A glutamate on a loop of the target, a DinB-like domain-containing protein, stands out at this binding site: the starting nanobody meets it with hydrogen bonds, close packing and a salt bridge. Every structure and binding effect described here is computed, not measured.

Target sequence: MQRKTLNVEALPGFEPEIGRWIWGLEEVRRTILKRLAGIRYEHLNHKAAGRQSIGSLLYHIALIEADWLYVEVLESDWDPKIKACFPWDHRTEDNHLSEVPDQSLDEHLHRMQRVRHELLAHFRGMDLSDWRRPRQLEPYDVTPEWVIYHLIEHESHHRGQIFQLLRELEQA

Starting nanobody sequence: EVQLVESGGGLVQAGGSLRLFCAASGFTFSKAKMAWLRQAPGKRREWVALIRFETNTSYADSVKDRFTISRDNAKNTVSLQMNSLKPEDTAIYFCAREVLEDFELWGQGTQVTVSS

Folding the sequences together gives this model.
Amino acid sequence: MQRKTLNVEALPGFEPEIGRWIWGLEEVRRTILKRLAGIRYEHLNHKAAGRQSIGSLLYHIALIEADWLYVEVLESDWDPKIKACFPWDHRTEDNHLSEVPDQSLDEHLHRMQRVRHELLAHFRGMDLSDWRRPRQLEPYDVTPEWVIYHLIEHESHHRGQIFQLLRELEQA
Amino acid sequence: EVQLVESGGGLVQAGGSLRLFCAASGFTFSKAKMAWLRQAPGKRREWVALIRFETNTSYADSVKDRFTISRDNAKNTVSLQMNSLKPEDTAIYFCAREVLEDFELWGQGTQVTVSS
Repeated sequence: MQRKTLNVEALPGFEPEIGRWIWGLEEVRRTILKRLAGIRYEHLNHKAAGRQSIGSLLYHIALIEADWLYVEVLESDWDPKIKACFPWDHRTEDNHLSEVPDQSLDEHLHRMQRVRHELLAHFRGMDLSDWRRPRQLEPYDVTPEWVIYHLIEHESHHRGQIFQLLRELEQA
Repeated sequence: EVQLVESGGGLVQAGGSLRLFCAASGFTFSKAKMAWLRQAPGKRREWVALIRFETNTSYADSVKDRFTISRDNAKNTVSLQMNSLKPEDTAIYFCAREVLEDFELWGQGTQVTVSS
């Protein structure tokens, strides 16, 4: 067996610098999907007191990705077709993450893929000057570069929560 | 200086309607996500509605289909139309900006009281 090489390889179809960052975002997603392969419906939708289900966390990941893409990067309202993928609001009335109705893994993955498809399409057309151009919003200026960094960190954080919930359910 | 000034509250019978207004100043209003929150006596502050730039809106389950959030970027105002009011809608209503998935509150709020 040859030695494994751990390397960041810019995804094709992007400016090379952007493609390296997108590789990181895709790598986080790949590790989540690998771990969720074969998850039982009951585990995906299990709701413990004071905790989000894994399904609700997947919904939240996709929703945050869409919001940062449209609001911060594109400075626009969401595409109506993407908004249609999010019939439930992700916050409770006391500003905590909400639970969403039980769904299959395939339904969650489809939602996540629809959003990622749009994100990738917009970043493929981006040059480095736009990648670093601040969007002037209230109350901050933010670049598409910073948005991708944030999405990597956000999904990685929730990946940790998902993996912890899976460990607990597998030991029960 | 950021200012959000709520108005339009009052006493209304159950089943009635009321329209709240929020006047904004001190920032580029059209570049901000805006929201309404409410707080009933002895309860935690609750999110009610959110509006992004023009048409992308979200609502708490308890008010969905009864309340409508809207904005007028030319007048720097955000509004909340409240229909089919219930006694449980009684609260102080606050206008807010959403920043990094949290809410900035700047005003004193406007009292809505729904009698049965």

Numbering is sequential along each chain, not by an antibody scheme, making that glutamate Glu138. The binder's CDR1 loop lies against it, CDR2 runs past target Asp67, Asp77 and Lys83, and CDR3 spans target Arg91 to Tyr140. Each trial changes the best binder so far, called the working design, and is compared with it.

Could Ser58→Gly, Glu101→Asp and Phe103→His give the binder a tighter hold? No, the predicted hold stays similar, and the changes are set aside. In CDR3, the shorter Asp101 keeps the salt bridge to target Arg91 but gives up a backbone hydrogen bond to it and contact with target Ile64. His103 leaves target Asn95, while position 58 in CDR2 only grazes the target either way. These losses seem to cost little here.

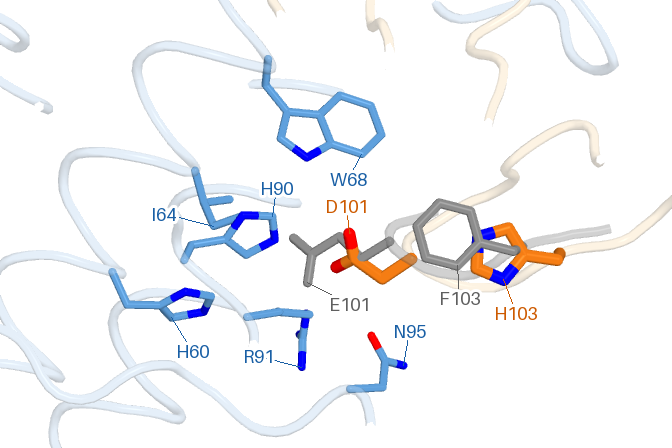
Glu101→Asp and Phe103→His, with old side chains gray, new ones orange, and target residues including Ile64, Arg91 and Asn95 blue. Here and below, any dashes link polar atoms that lie close in one sampled model; the text follows the consensus of the predictions, so the two can differ.

What happens to binding in the Glu98→Tyr variant? It is predicted to go up sharply, and Tyr98 joins the working design. This CDR3 position trades faint contact with target Arg91 for faint contact with target Ile64, Asp67 and His90, which hardly explains the gain. Perhaps the ring fills space while removing a negative charge near Asp67.

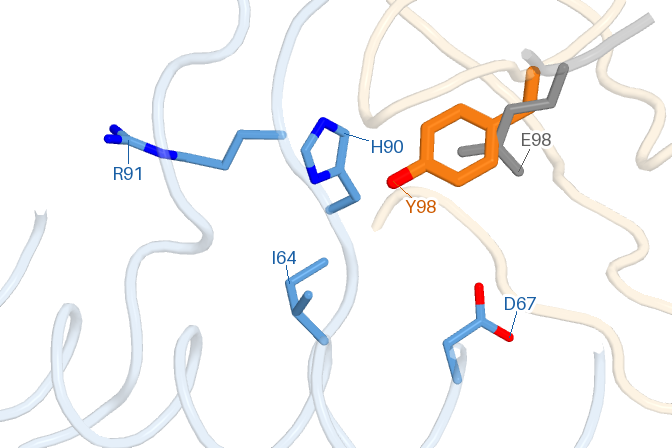
Glu98→Tyr beside target Ile64, Asp67, His90 and Arg91.

Are Thr55→Gly, Tyr98→Met and Glu101→Gln together enhancing, neutral or detrimental to affinity? Strongly detrimental in the prediction, so they are dropped. In the working design, Thr55 hydrogen-bonds to target Asp77, Tyr98 brushes the surface, and Glu101 now bonds to target His60 and His154. The variant cannot be placed reliably on the target, so its contacts are unknown and no single change can be blamed.

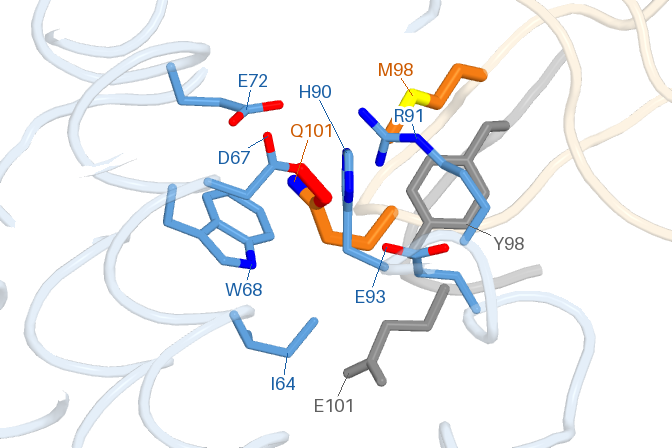
Glu101→Gln and Tyr98→Met with target Ile64, Asp67, His90 and Arg91.

What does Phe103→Tyr do to affinity for the target? It leaves predicted affinity about the same and is not kept. Phe103 has no stable partner at this stage, and tyrosine, with its added hydroxyl, only skims target Arg91 and Thr92. Binder Val99 also regains contact with target Tyr140, without evident benefit.

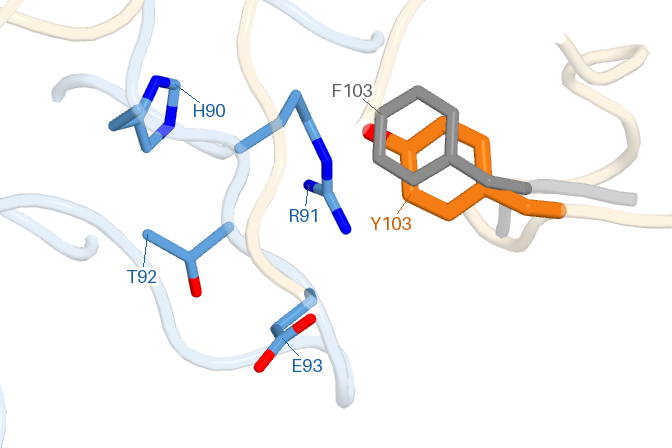
Phe103→Tyr near target His90, Arg91, Thr92 and Glu93.

In short, what is the expected effect of Phe29→Leu on binding? It is expected to enhance binding, and Leu29 is carried forward. Neither side chain at this CDR1 position steadily touches the target, so the effect may come through the loop's shape. Elsewhere, binder Arg97 swaps its salt bridge to target Glu138 for contact with target Pro139, and binder Thr28 stops resting against Glu138. These shifts do not clearly explain the gain.

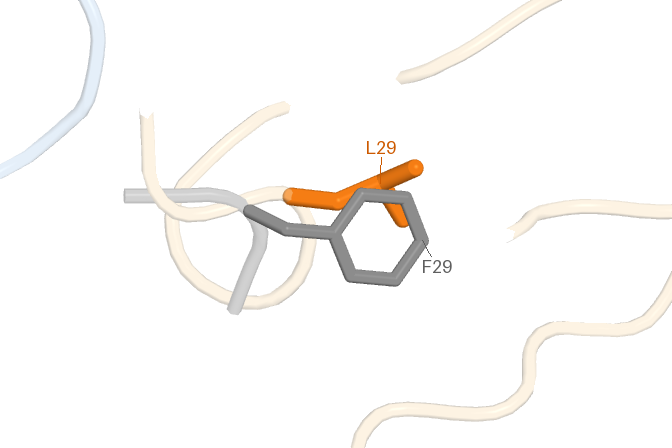
Phe29→Leu, with no target residue close enough to be drawn.

Could Glu54→Ala, Val99→Pro and Phe103→Tyr weaken the interaction? Yes, they are predicted to weaken it greatly and are discarded. Ala54 loses a backbone hydrogen bond to target Asp77, although Pro99 adds one to target Tyr140 and Tyr103 settles against target Glu93. Binder Glu101 also lets go of target His60 and His154. Proline's rigidity may distort CDR3, but it is not tested alone.

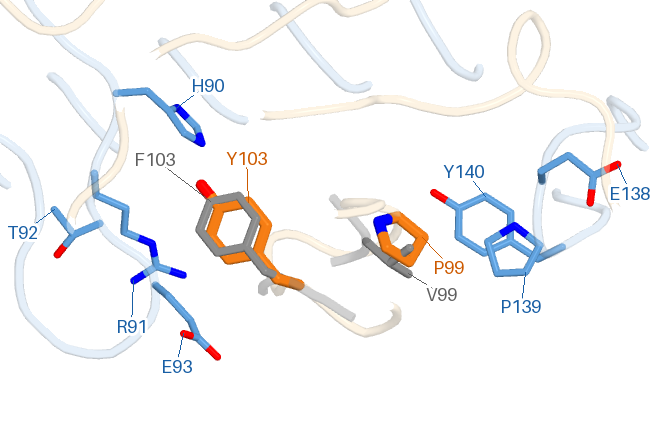
Val99→Pro and Phe103→Tyr with target Arg91, Glu93, Pro139 and Tyr140.

Could Thr57→Ala, Phe103→Tyr and Glu104→Asp tighten the binder's hold? Yes, the modelled hold is tighter, and all three enter the working design. Ala57 retains the backbone bond to target Lys83, and position 104 still just grazes target Pro139. Unlike the loosely engaged phenylalanine, Tyr103 lies along target Arg91, Thr92 and Glu93 and hydrogen-bonds to the Arg91 backbone. Binder Tyr98 also gains a bond to Arg91. Since Phe103→Tyr alone is neutral in an earlier design, its value may depend on the accompanying changes.

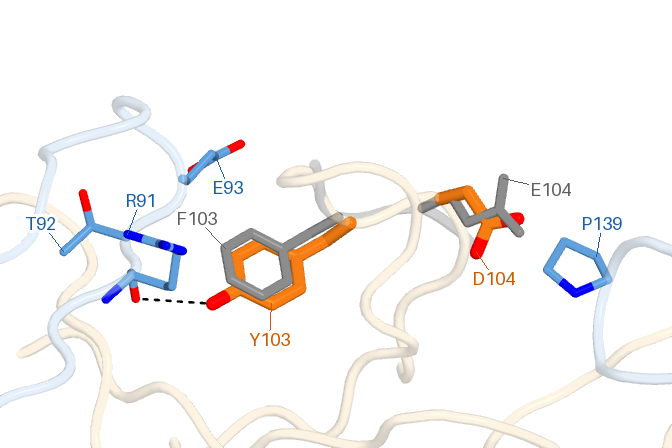
Phe103→Tyr and Glu104→Asp with target Arg91, Thr92, Glu93 and Pro139.

What happens to binding in the Tyr103→Ser variant? It is predicted to fall steeply, so tyrosine stays. Serine has no lasting contact with the target's Arg91–Glu93 stretch, and binder framework residues Arg44 and Arg45 lose their salt bridges to target Asp94 and Glu93. A hydroxyl alone seems insufficient without a ring to supply reach and packing surface.

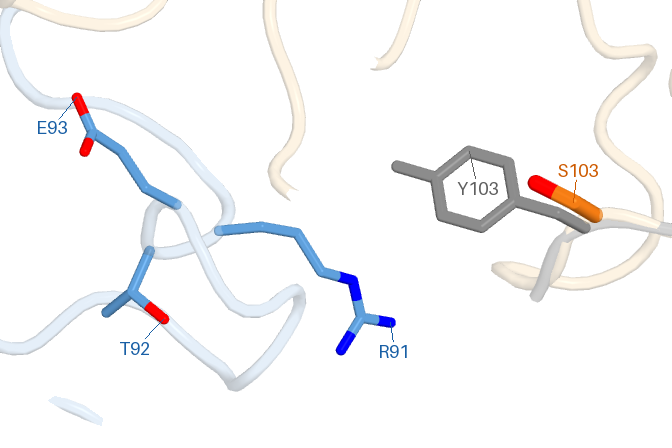
Tyr103→Ser beside target Arg91, Thr92 and Glu93.

Is Lys31→Ser enhancing, neutral or detrimental to affinity? Detrimental, as computed, and lysine remains. In CDR1, serine keeps contact with target Leu137 and the backbone pairing with target Glu138, even adding a hydrogen bond. However, lysine's packing against Glu138 disappears, as does binder Thr28's backbone bond to it. These losses may outweigh the gains, which include a restored salt bridge from binder Arg97 to Glu138.

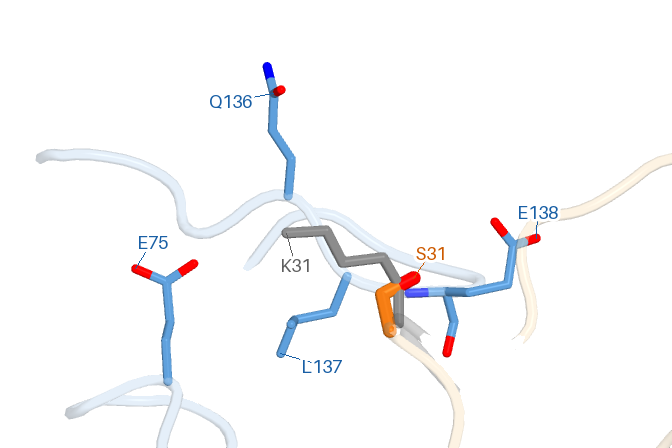
Lys31→Ser with target Glu75, Gln136, Leu137 and Glu138.

What do Ala32→Val, Ser58→Lys and Tyr98→Trp do to affinity? They greatly reduce predicted affinity, and none is adopted. Beforehand, Ala32 sits lightly against target Glu138, Ser58 hydrogen-bonds to target Lys83 and Asp89, and Tyr98 engages target Arg91. Every replacement is larger, and Lys58 could bring like charge near Lys83. Crowding or repulsion is plausible, but the variant has no trustworthy binding geometry to check.

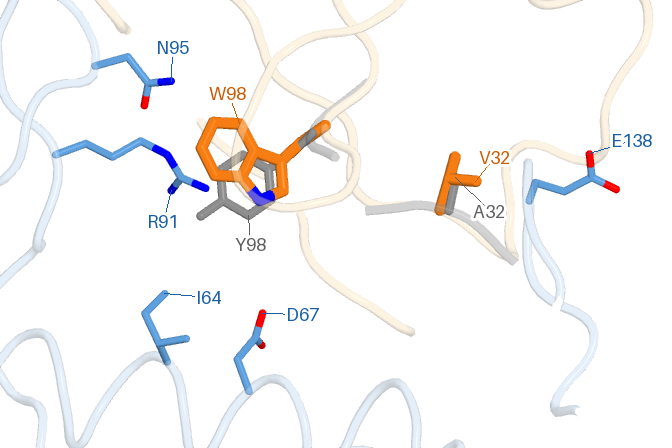
Tyr98→Trp and Ala32→Val with target Ile64, Asp67, Arg91 and Glu138.

Briefly, what is the expected effect of Glu101→Ile? It is expected to diminish binding, so glutamate is retained. Glu101 hydrogen-bonds to target His60 and His154 while leaning on target Ile64. Isoleucine's nonpolar side chain cannot make those bonds and only brushes target Ile64, Arg91 and Asn95. Binder Tyr103 also loses its bond to the Arg91 backbone. The histidine pair appears to prefer a polar partner.

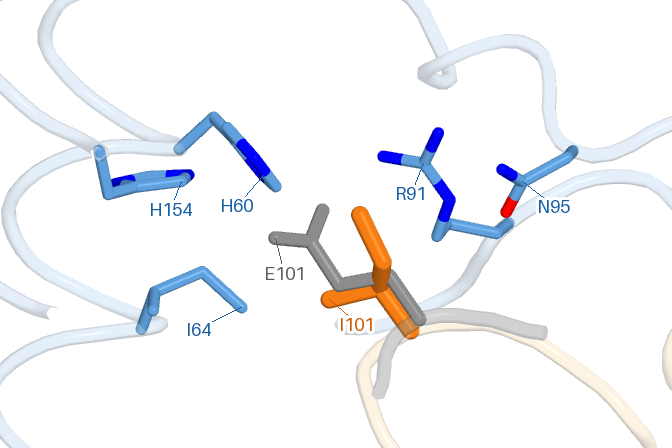
Glu101→Ile among target His60, Ile64, Arg91, Asn95 and His154.

Could Phe53→Val, Tyr98→Gln and Asp102→Ser weaken the interaction? Yes, the prediction is far weaker, and the working design stands. Phe53 covers target Glu75, Ser76 and Asp77, whereas the smaller valine meets only target Val71. Gln98 loses tyrosine's grip on target Arg91, and Ser102 loses a slight touch on target Asn95. Removing two aromatic surfaces may be the cost, though the effects cannot be separated.

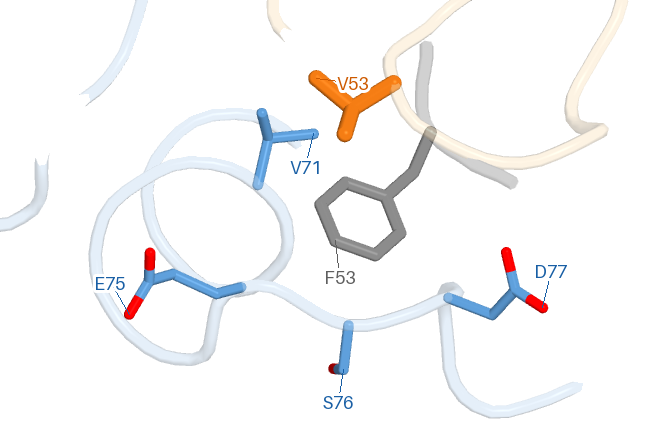
Phe53→Val beside target Val71, Glu75, Ser76 and Asp77.

Could Ala32→Ser, Phe53→Leu and Tyr103→Asp give a tighter hold? No, the computed hold is much looser, and they are left behind. Position 32 stays at the fringe of target Glu138, and Leu53 still engages the target's Glu75–Asp77 stretch. Asp103, however, loses all of tyrosine's contacts and puts a negative charge near target Glu93. It is the leading suspect given the Tyr103→Ser result, although the other changes may contribute.

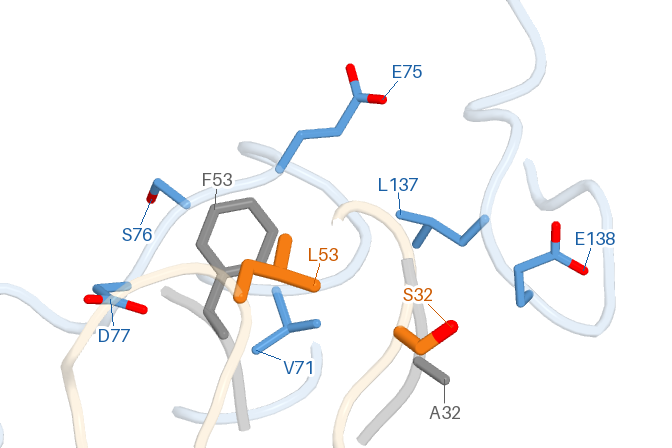
Phe53→Leu and Ala32→Ser with target Val71, Glu75, Asp77 and Glu138.

What happens to binding with Phe27→Leu, Leu50→Phe and Arg52→Phe? It is predicted to drop sharply, so none is kept. Arg52 forms salt bridges with target Asp67 and Asp89, while uncharged Phe52 simply rests on target Val71. Leu27 nearly loses target Glu138, though Phe50 gains contact with target Arg91. Stripping the two aspartates of this positive partner may explain much of the drop, but that change is not isolated.

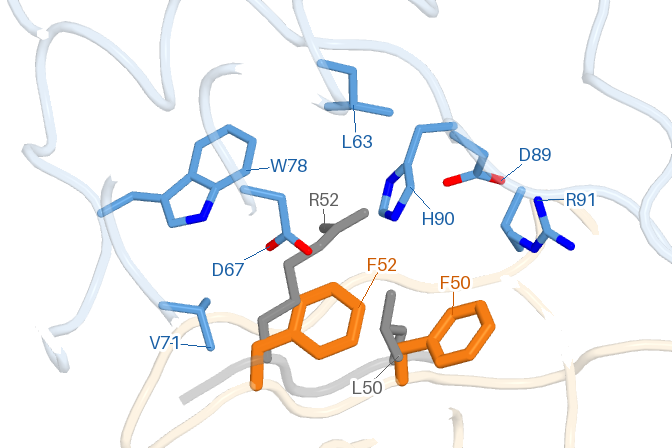
Arg52→Phe and Leu50→Phe with target Asp67, Val71, Trp78, Asp89 and Arg91.

Is Phe27→Tyr enhancing, neutral or detrimental to affinity? It is predicted to be detrimental, and phenylalanine stays. Both rings lie against target Glu138, but with tyrosine, binder Thr28 loses its backbone hydrogen bond to that residue. The extra hydroxyl may nudge CDR1 out of position.

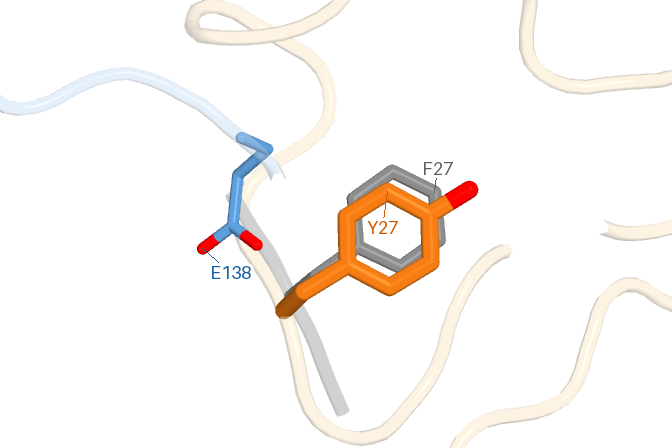
Phe27→Tyr beside target Glu138.

The best design overall carries Phe29→Leu, Thr57→Ala, Glu98→Tyr, Phe103→Tyr and Glu104→Asp. It is predicted to bind far better than the starting nanobody, with a confidently modelled interface.

Final sequence: EVQLVESGGGLVQAGGSLRLFCAASGFTLSKAKMAWLRQAPGKRREWVALIRFETNASYADSVKDRFTISRDNAKNTVSLQMNSLKPEDTAIYFCARYVLEDYDLWGQGTQVTVSS

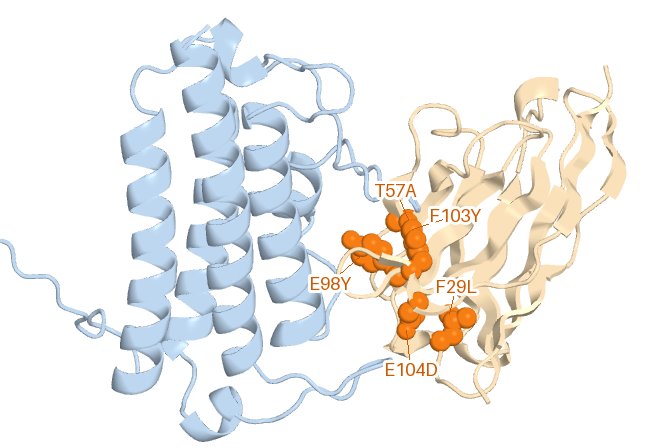
The final complex, with the target pale blue, the binder pale orange, and side chains that differ from the start as orange spheres.

Against this target, the predictions favor CDR3 tyrosines at binder positions 98 and 103, where they combine packing with hydrogen bonds around target Arg91. They also favor an acidic residue at 101, with glutamate reaching target His60 and His154. In CDR1, they prefer Phe27 and Lys31 against target Glu138, with leucine at 29 away from the interface. In CDR2, the favored design has Arg52 bridging target Asp67 and Asp89, aromatic Phe53 over the target's Glu75–Asp77 loop, and a small residue at 58, though this evidence comes only from combined changes.

The predictions argue against a small side chain at binder position 103, isoleucine at 101, and CDR1 changes that cost binder Thr28 its backbone bond to target Glu138. Less directly, they discourage replacing Tyr98 or removing the charge at 52. An added hydrogen bond or salt bridge does not ensure better predicted binding, so each gain must be weighed against what the rest of the interface loses.